Q: What chemical problem does this site on glutaredoxin, from an unclassified Mesorhizobium, pose for a binder?

A: Its loops and helices mix hydrophobic side chains with charges of both signs, so a binder must cover greasy patches while accommodating their charged neighbors. All structures and binding effects here are computed, with no experimental test.

Q: The target sequence is: MRKIEIYGRQGCTPCANAKKFCAEHGFNFVYRDVIEDPQARAEMLARNPKATTVPQIFIGDTLVGGYAELSGRPLNELQQMIGE

The starting minibinder, 79 residues long, is: SMAALRRIRELGRRAAAASSMEEKFRLLDEAYAVGQRSGPEARRLVREIRRAILVAHFMTESEAENRRAREKGLPPPNQ

Modelled complex:
Amino acid sequence: MRKIEIYGRQGCTPCANAKKFCAEHGFNFVYRDVIEDPQARAEMLARNPKATTVPQIFIGDTLVGGYAELSGRPLNELQQMIGE
Amino acid sequence: SMAALRRIRELGRRAAAASSMEEKFRLLDEAYAVGQRSGPEARRLVREIRRAILVAHFMTESEAENRRAREKGLPPPNQ
């Protein structure tokens, strides 16, 4: 079973939308603030060295992308990626 | 406590002036460590400094598009 990990920052509307999306669909997620937490920043960049924007959203080891990519993917595909 | 605040501000000034993102991150991470061991006022100062320097490097897609348009003297693509 895999978690959704959201790397974001405060003042980021699509970051907040990603959290709401997960909560509304009952998806377990972890939110990592890349400004407040240096480890979160380092991990995000190690996992996606090409990251130039927030949010960066992962399901397990798979990069989904940003909020548009998360919310635009069919829910059954997201559930399969979570593996529950 | 005053010494920690001065150190944090110095690290922040150096990070703002640094030419590479790697050096900026290194200096800000050092400031973070000082703040974590120096109490809530120091932690708050570190948060403020990190936000002032790093938000420009972790923009949303909309914000990045608007910044690029401004740099070229063009109107924002999506307001």
């Amino acid at each position: 079973m895999r978690k959704i990990e959201i790397y974001g920052r405060q003042g980021c509307t699509p970051c907040a939308n990603a959290k709401k999306f997960c909560a509304e669909h009952g998806f377990n997620f972890v939110y990592r603030d890349v400004i407040e937490d240096p480890q979160a920043r380092a991990e995000m960049l190690a996992r996606n060295p090409k990251a130039t924007t927030v949010p960066q959203i992962f399901i397990g080891d798979t990069l989904v992308g940003g909020y548009a990519e998360l919310s635009g993917r069919p829910l059954n595909e997201l559930q399969q990626m979570i593996g529950e | 406590s005053m010494a920690a605040l001065r150190r944090i501000r110095e690290l922040g000034r150096r990070a703002a002036a640094a030419s590479s993102m790697e050096e900026k991150f290194r200096l800000l991470d050092e400031a973070y460590a000082v703040g974590q061991r120096s109490g809530p006022e120091a932690r708050r100062l570190v948060r403020e400094i990190r936000r002032a320097i790093l938000v420009a490097h972790f923009m949303t897609e909309s914000e990045a598009e608007n910044r690029r348009a401004r740099e070229k003297g063009l109107p924002p693509p999506n307001q």

In the first round, what comes of giving the binder isoleucine in place of Phe25 and phenylalanine in place of Arg51?

A: Predicted affinity is lower, so the starting design stays. In it, Phe25 on helix 2 rests against the target's Arg41 and Leu45, and Arg51 on helix 3 against the target's Ile35. The variant has no reliable pose, and neither mutation can be blamed separately.

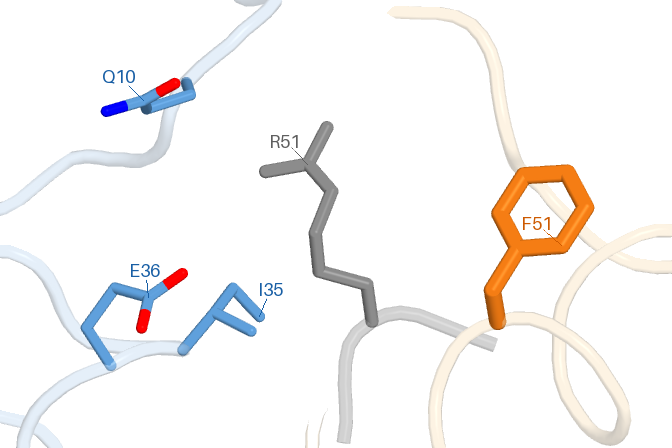
Phenylalanine (orange) in place of Arg51 (gray), overlaid on the earlier pose, with target Gln10, Ile35 and Glu36 in blue. In every panel, a dashed line is a polar contact in that particular model; only those that persist from model to model count as bonds in the text.

Q: What about glutamine in place of Phe25, alone?

A: It comes out behind in the prediction, and its placement is uncertain. A polar amide probably covers the target's Leu45 and the hydrocarbon stem of its Arg41 less well than an aromatic ring.

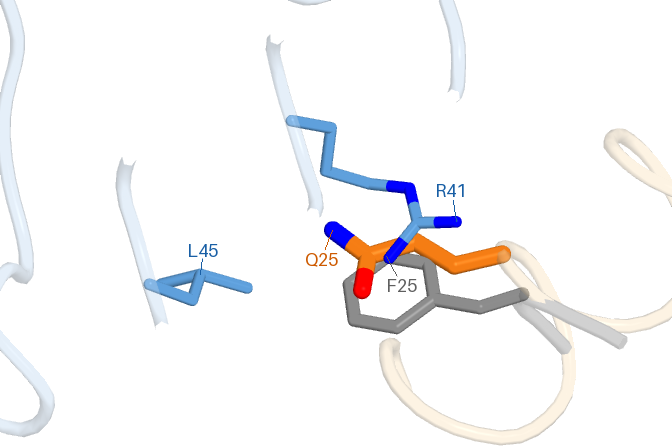
Glutamine in place of Phe25, overlaid on the earlier pose beside target Arg41 and Leu45.

Q: And alanine in place of Glu63?

A: That is expected to reduce affinity. Glu63, on binder helix 4, forms a salt bridge with the target's Arg9. No dependable pose emerges with alanine, plausibly because a methyl group cannot replace that charge pairing.

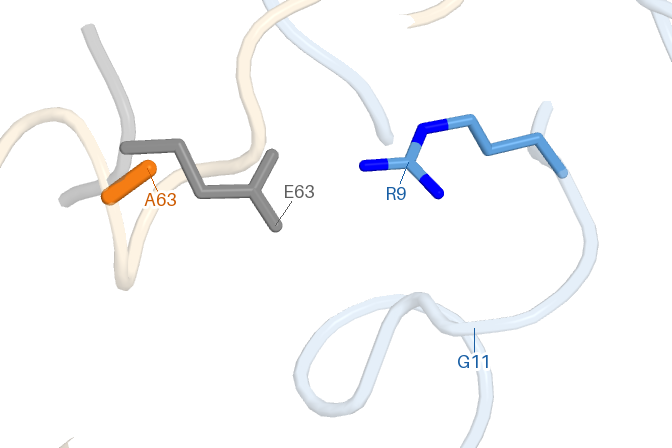
Alanine in place of Glu63, with target Arg9 and Gly11.

Q: How does leucine in place of Met59 fare?

A: Predicted affinity is much higher, making this the best design so far. Both residues, in the loop after binder helix 3, form a backbone-to-backbone hydrogen bond with the target's Val54. That unchanged contact doesn't explain the gain, though the less flexible leucine may help settle the loop.

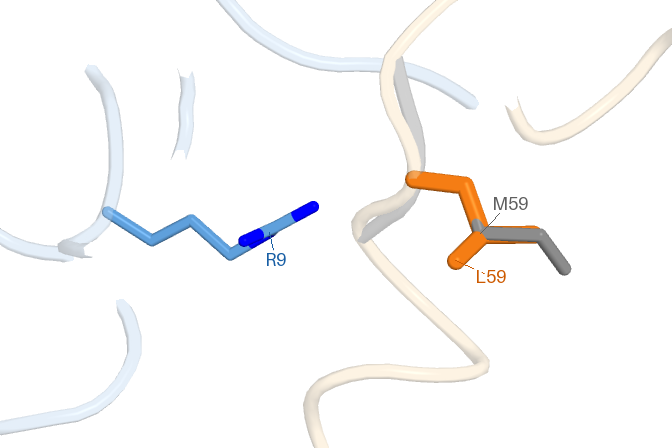
Leucine in place of Met59, with target Arg9.

Q: With Leu59 carried forward, what does arginine in place of Glu61 do?

A: It is predicted to impair binding severely and is dropped. Glu61, on binder helix 4, lies against the target's Thr53 and near its similarly charged Glu69. Reversing the charge looks attractive, but the variant cannot be placed reliably, leaving the loss unexplained.

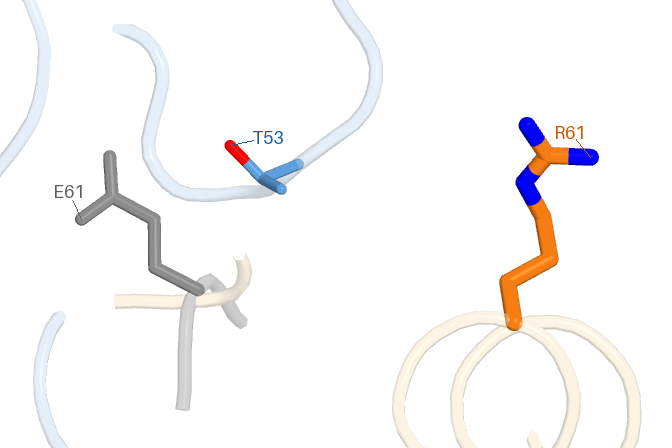
Arginine in place of Glu61, overlaid on the earlier pose beside target Thr53.

Q: What about glutamine in place of Arg47 together with isoleucine in place of Phe58?

A: The pair falls far behind in the prediction, without a trustworthy pose. Arg47, on binder helix 3, normally touches the target's Glu36. Phe58, in the binder's loop, nestles among target Val34, Ile35, Arg41, Met44 and Val54, while its backbone hydrogen-bonds to target Arg9. Losing that ring could be costly, but this round doesn't separate the mutations.

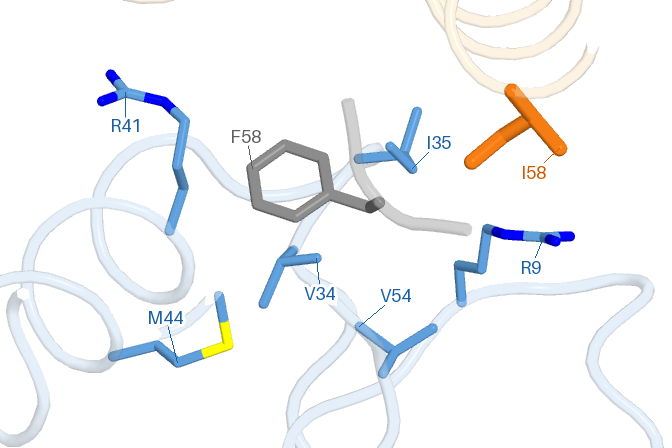
Isoleucine in place of Phe58, overlaid on the earlier pose among target Arg9, Val34, Ile35, Arg41, Met44 and Val54.

Q: And leucine in place of Phe58, by itself?

A: Predicted affinity is much lower, and the binder's position becomes uncertain. Leucine is hydrophobic too, which suggests that this patch of the target also needs the ring's size and flat shape.

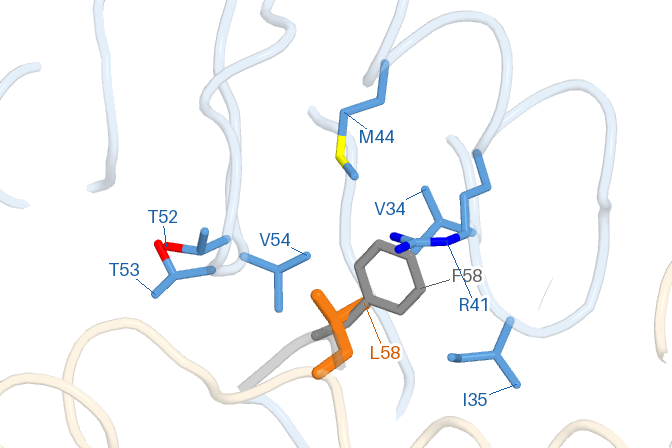
Leucine in place of Phe58, with target residues including Val34, Ile35, Arg41, Met44 and Val54.

Q: What happens with valine in place of Leu54?

A: It is expected to reduce affinity sharply. Leu54, on binder helix 3, leans on the target's Ile35, whereas the variant finds no convincing pose. Valine's shorter reach or its weaker preference for helices could be responsible.

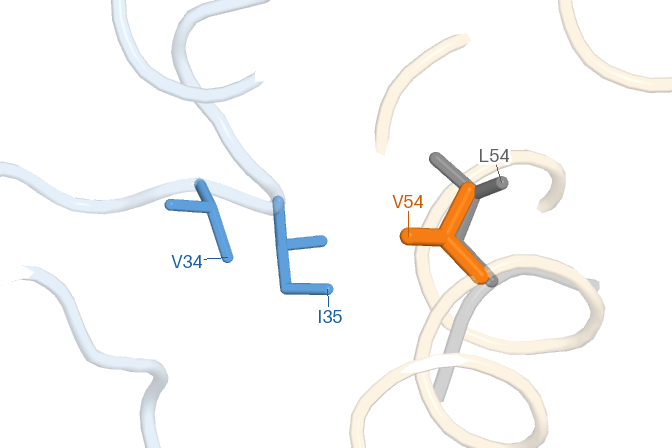
Valine in place of Leu54, with target Val34 and Ile35.

Q: How about isoleucine in place of Leu59?

A: It comes out far behind in the prediction, so leucine stays. The backbone bond to target Val54 survives, and another forms to target Thr52. Binder Val55 gains contact with target Ile35, and binder Glu61 gains a backbone bond to target Val54. Meanwhile Phe58 leaves the target's Val54 and touches its Leu45. Branching next to the backbone may shift the loop into a poorer fit despite the added contacts.

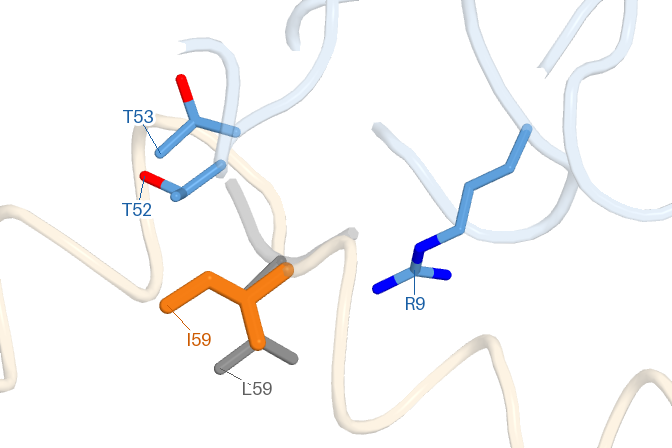
Isoleucine in place of Leu59, with target Arg9, Thr52 and Thr53.

Q: What of a round combining glutamate in place of Phe25 with glutamate in place of Ala64?

A: Together they are predicted to impair binding. Glu25 trades the ring's packing for a salt bridge with target Arg41, and Glu64, on helix 4, settles against target Thr53, which alanine only grazes. Binder Leu54, Val55 and Phe58 gain packing too. However, the binder's Asp29 loses its own bridge to Arg41, and its Tyr32 and Arg47 lose contact with target Pro38 and Glu36, respectively. The losses apparently outweigh the gains.

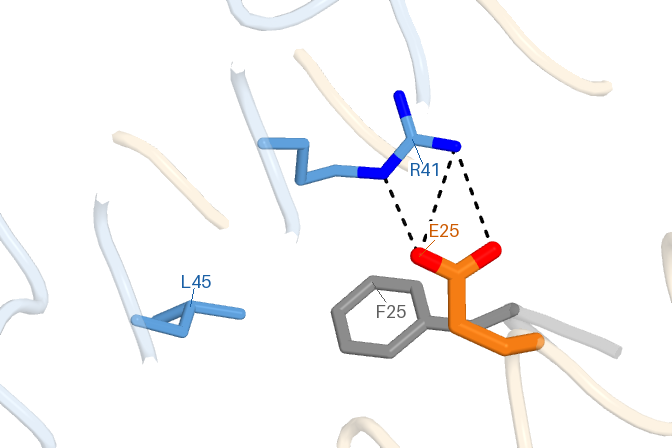
Glutamate in place of Phe25, with target Arg41 and Leu45.

Q: And phenylalanine in place of Glu63?

A: Predicted affinity is far lower, with no well-defined pose. Like alanine, phenylalanine cannot form the salt bridge to target Arg9. With both small and large replacements behind, the missing charge is the likely cause.

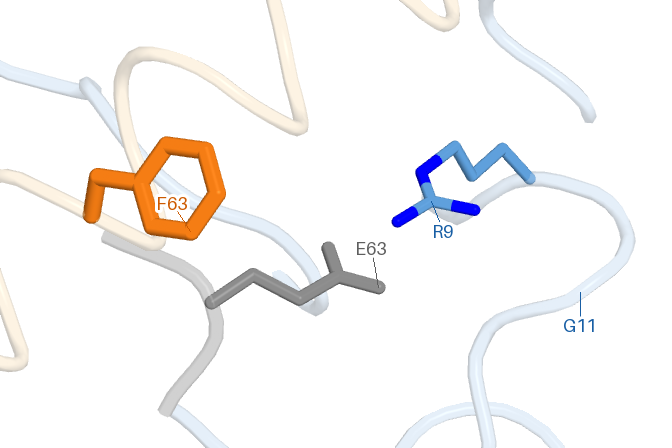
Phenylalanine in place of Glu63, overlaid on the earlier pose beside target Arg9 and Gly11.

Q: What does proline in place of Phe25 do?

A: It is expected to reduce affinity greatly, and the modeled complex is unreliable. Proline removes the ring that covers target Arg41 and Leu45 and, lacking a backbone amide hydrogen, may also distort binder helix 2.

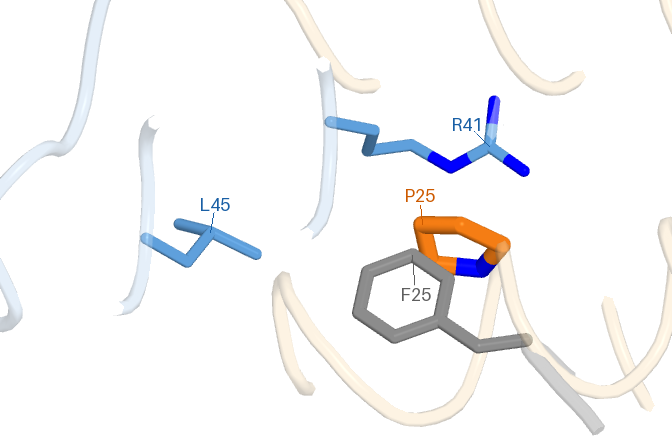
Proline in place of Phe25, with target Arg41 and Leu45.

Q: How does tyrosine in place of Arg47 fare?

A: The prediction puts it behind. Tyrosine keeps the contact with target Glu36, adds packing against target Ile35 and hydrogen-bonds to target Gln10, so the contacts don't account for the setback.

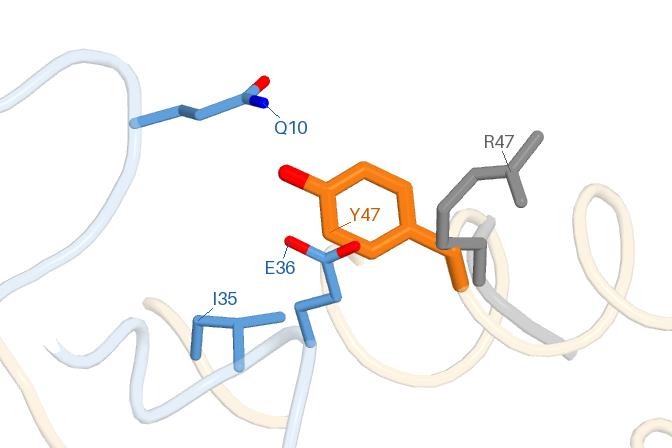
Tyrosine in place of Arg47, with target Gln10, Ile35 and Glu36.

Q: And arginine in place of Phe58?

A: That is predicted to impair binding severely, leaving no credible pose. In the ring's position, a positive charge would face a largely hydrophobic patch beside the target's own Arg41, presumably a poor match.

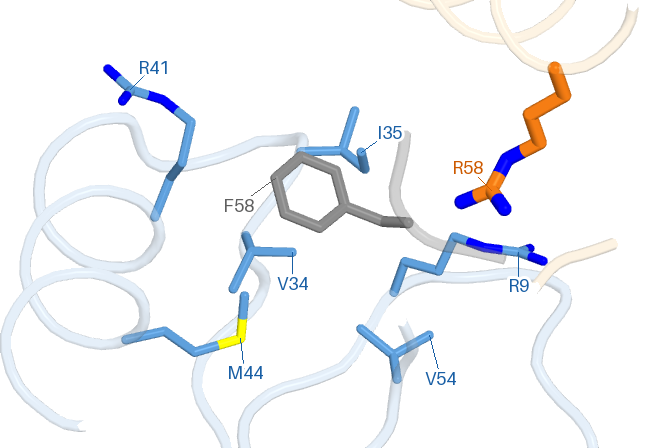
Arginine in place of Phe58, overlaid on the earlier pose among target Arg9, Val34, Ile35, Arg41, Met44 and Val54.

Q: With Leu59 still the only mutation kept, what about leucine in place of Arg50?

A: It is expected to enhance affinity and gives the best design so far. Arg50, on binder helix 3, hydrogen-bonds to the backbone of target Ile35 and touches target Pro38, but sits near the target's positive Arg41. Leucine instead lies against target Ile35 and Glu36, and binder Leu54 now reaches Arg41. Less repulsion and the new packing probably repay the lost hydrogen bond.

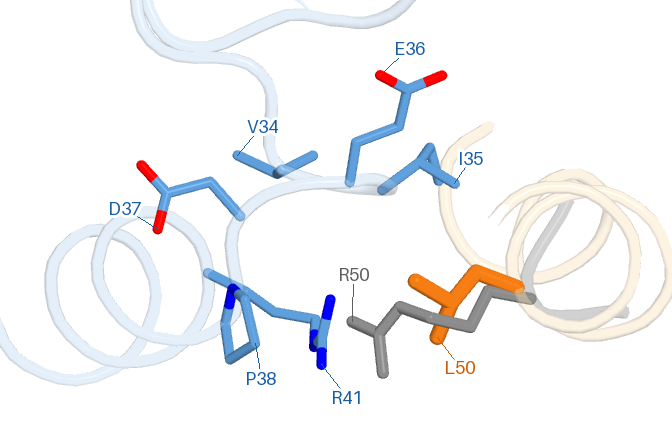
Leucine in place of Arg50, with target residues including Ile35, Glu36, Pro38 and Arg41.

Q: Keeping both leucines, what follows from valine in place of Arg47 plus arginine in place of Glu61?

A: Predicted affinity is higher, and both mutations join the best design so far. Val47 preserves the contact with target Glu36. Arg61 stays against target Thr53 and replaces the like-charge encounter with target Glu69 by a salt bridge. That looks favorable, yet the same mutation falls far behind without Leu50 and Val47. Its effect may depend on context, and neither new mutation can take sole credit.

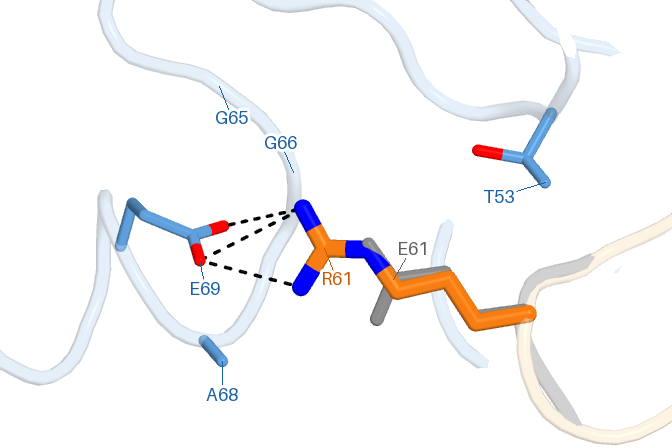
Arginine in place of Glu61, with target residues including Thr53 and Glu69.

Q: What about arginine in place of Glu48?

A: It comes out far behind in the prediction and is not kept. Neither side chain at this position on binder helix 3 touches the target consistently, so direct contacts offer no explanation. The charge reversal might disturb the binder itself.

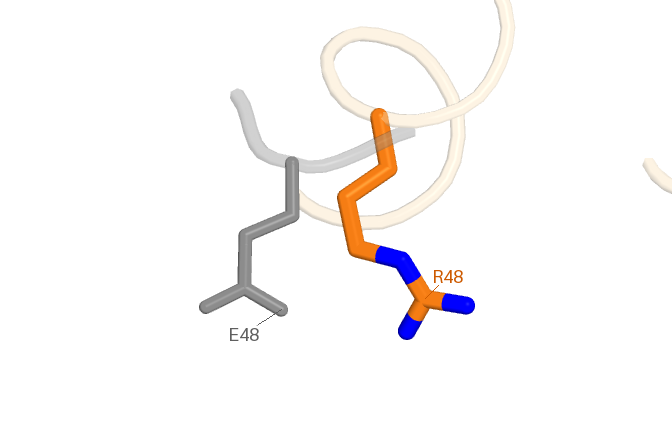
Arginine in place of Glu48, with no target residue near enough to show.

Q: Which design is best overall?

A: The one with Val47, Leu50, Leu59 and Arg61, whose predicted affinity is far higher than at the start and whose interface is modeled with confidence. Its sequence is: SMAALRRIRELGRRAAAASSMEEKFRLLDEAYAVGQRSGPEARRLVVEILRAILVAHFLTRSEAENRRAREKGLPPPNQ

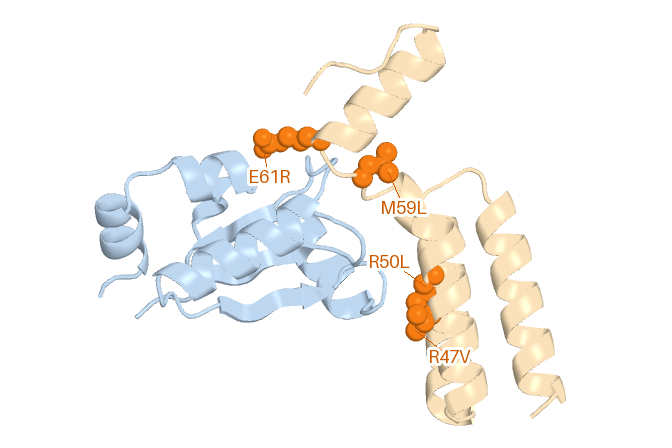
The whole final complex, with the target pale blue, the binder pale orange and side chains that differ from the start as orange spheres.

Q: So what does this target want from a binder?

A: The predictions favor a hydrophobic center built on the binder's Phe58, set among target Val34, Ile35, Arg41, Met44 and Val54, beside a leucine at binder position 59 whose backbone bonds to that Val54. They also favor binder Phe25 over target Arg41 and Leu45, and binder Leu50 and Leu54 against target Ile35.

Around that center, the preferred model pairs opposite charges: binder Glu63 with target Arg9, Asp29 with target Arg41, Arg51 with target Glu36 and, when Val47 and Leu50 are present, Arg61 with target Glu69.

On the binder, the predictions argue against replacing Phe25 or Phe58, removing the charge at 63, reversing it at 48, or branching next to the backbone at 54 or 59. They favor matched shape and charge over simply adding contacts.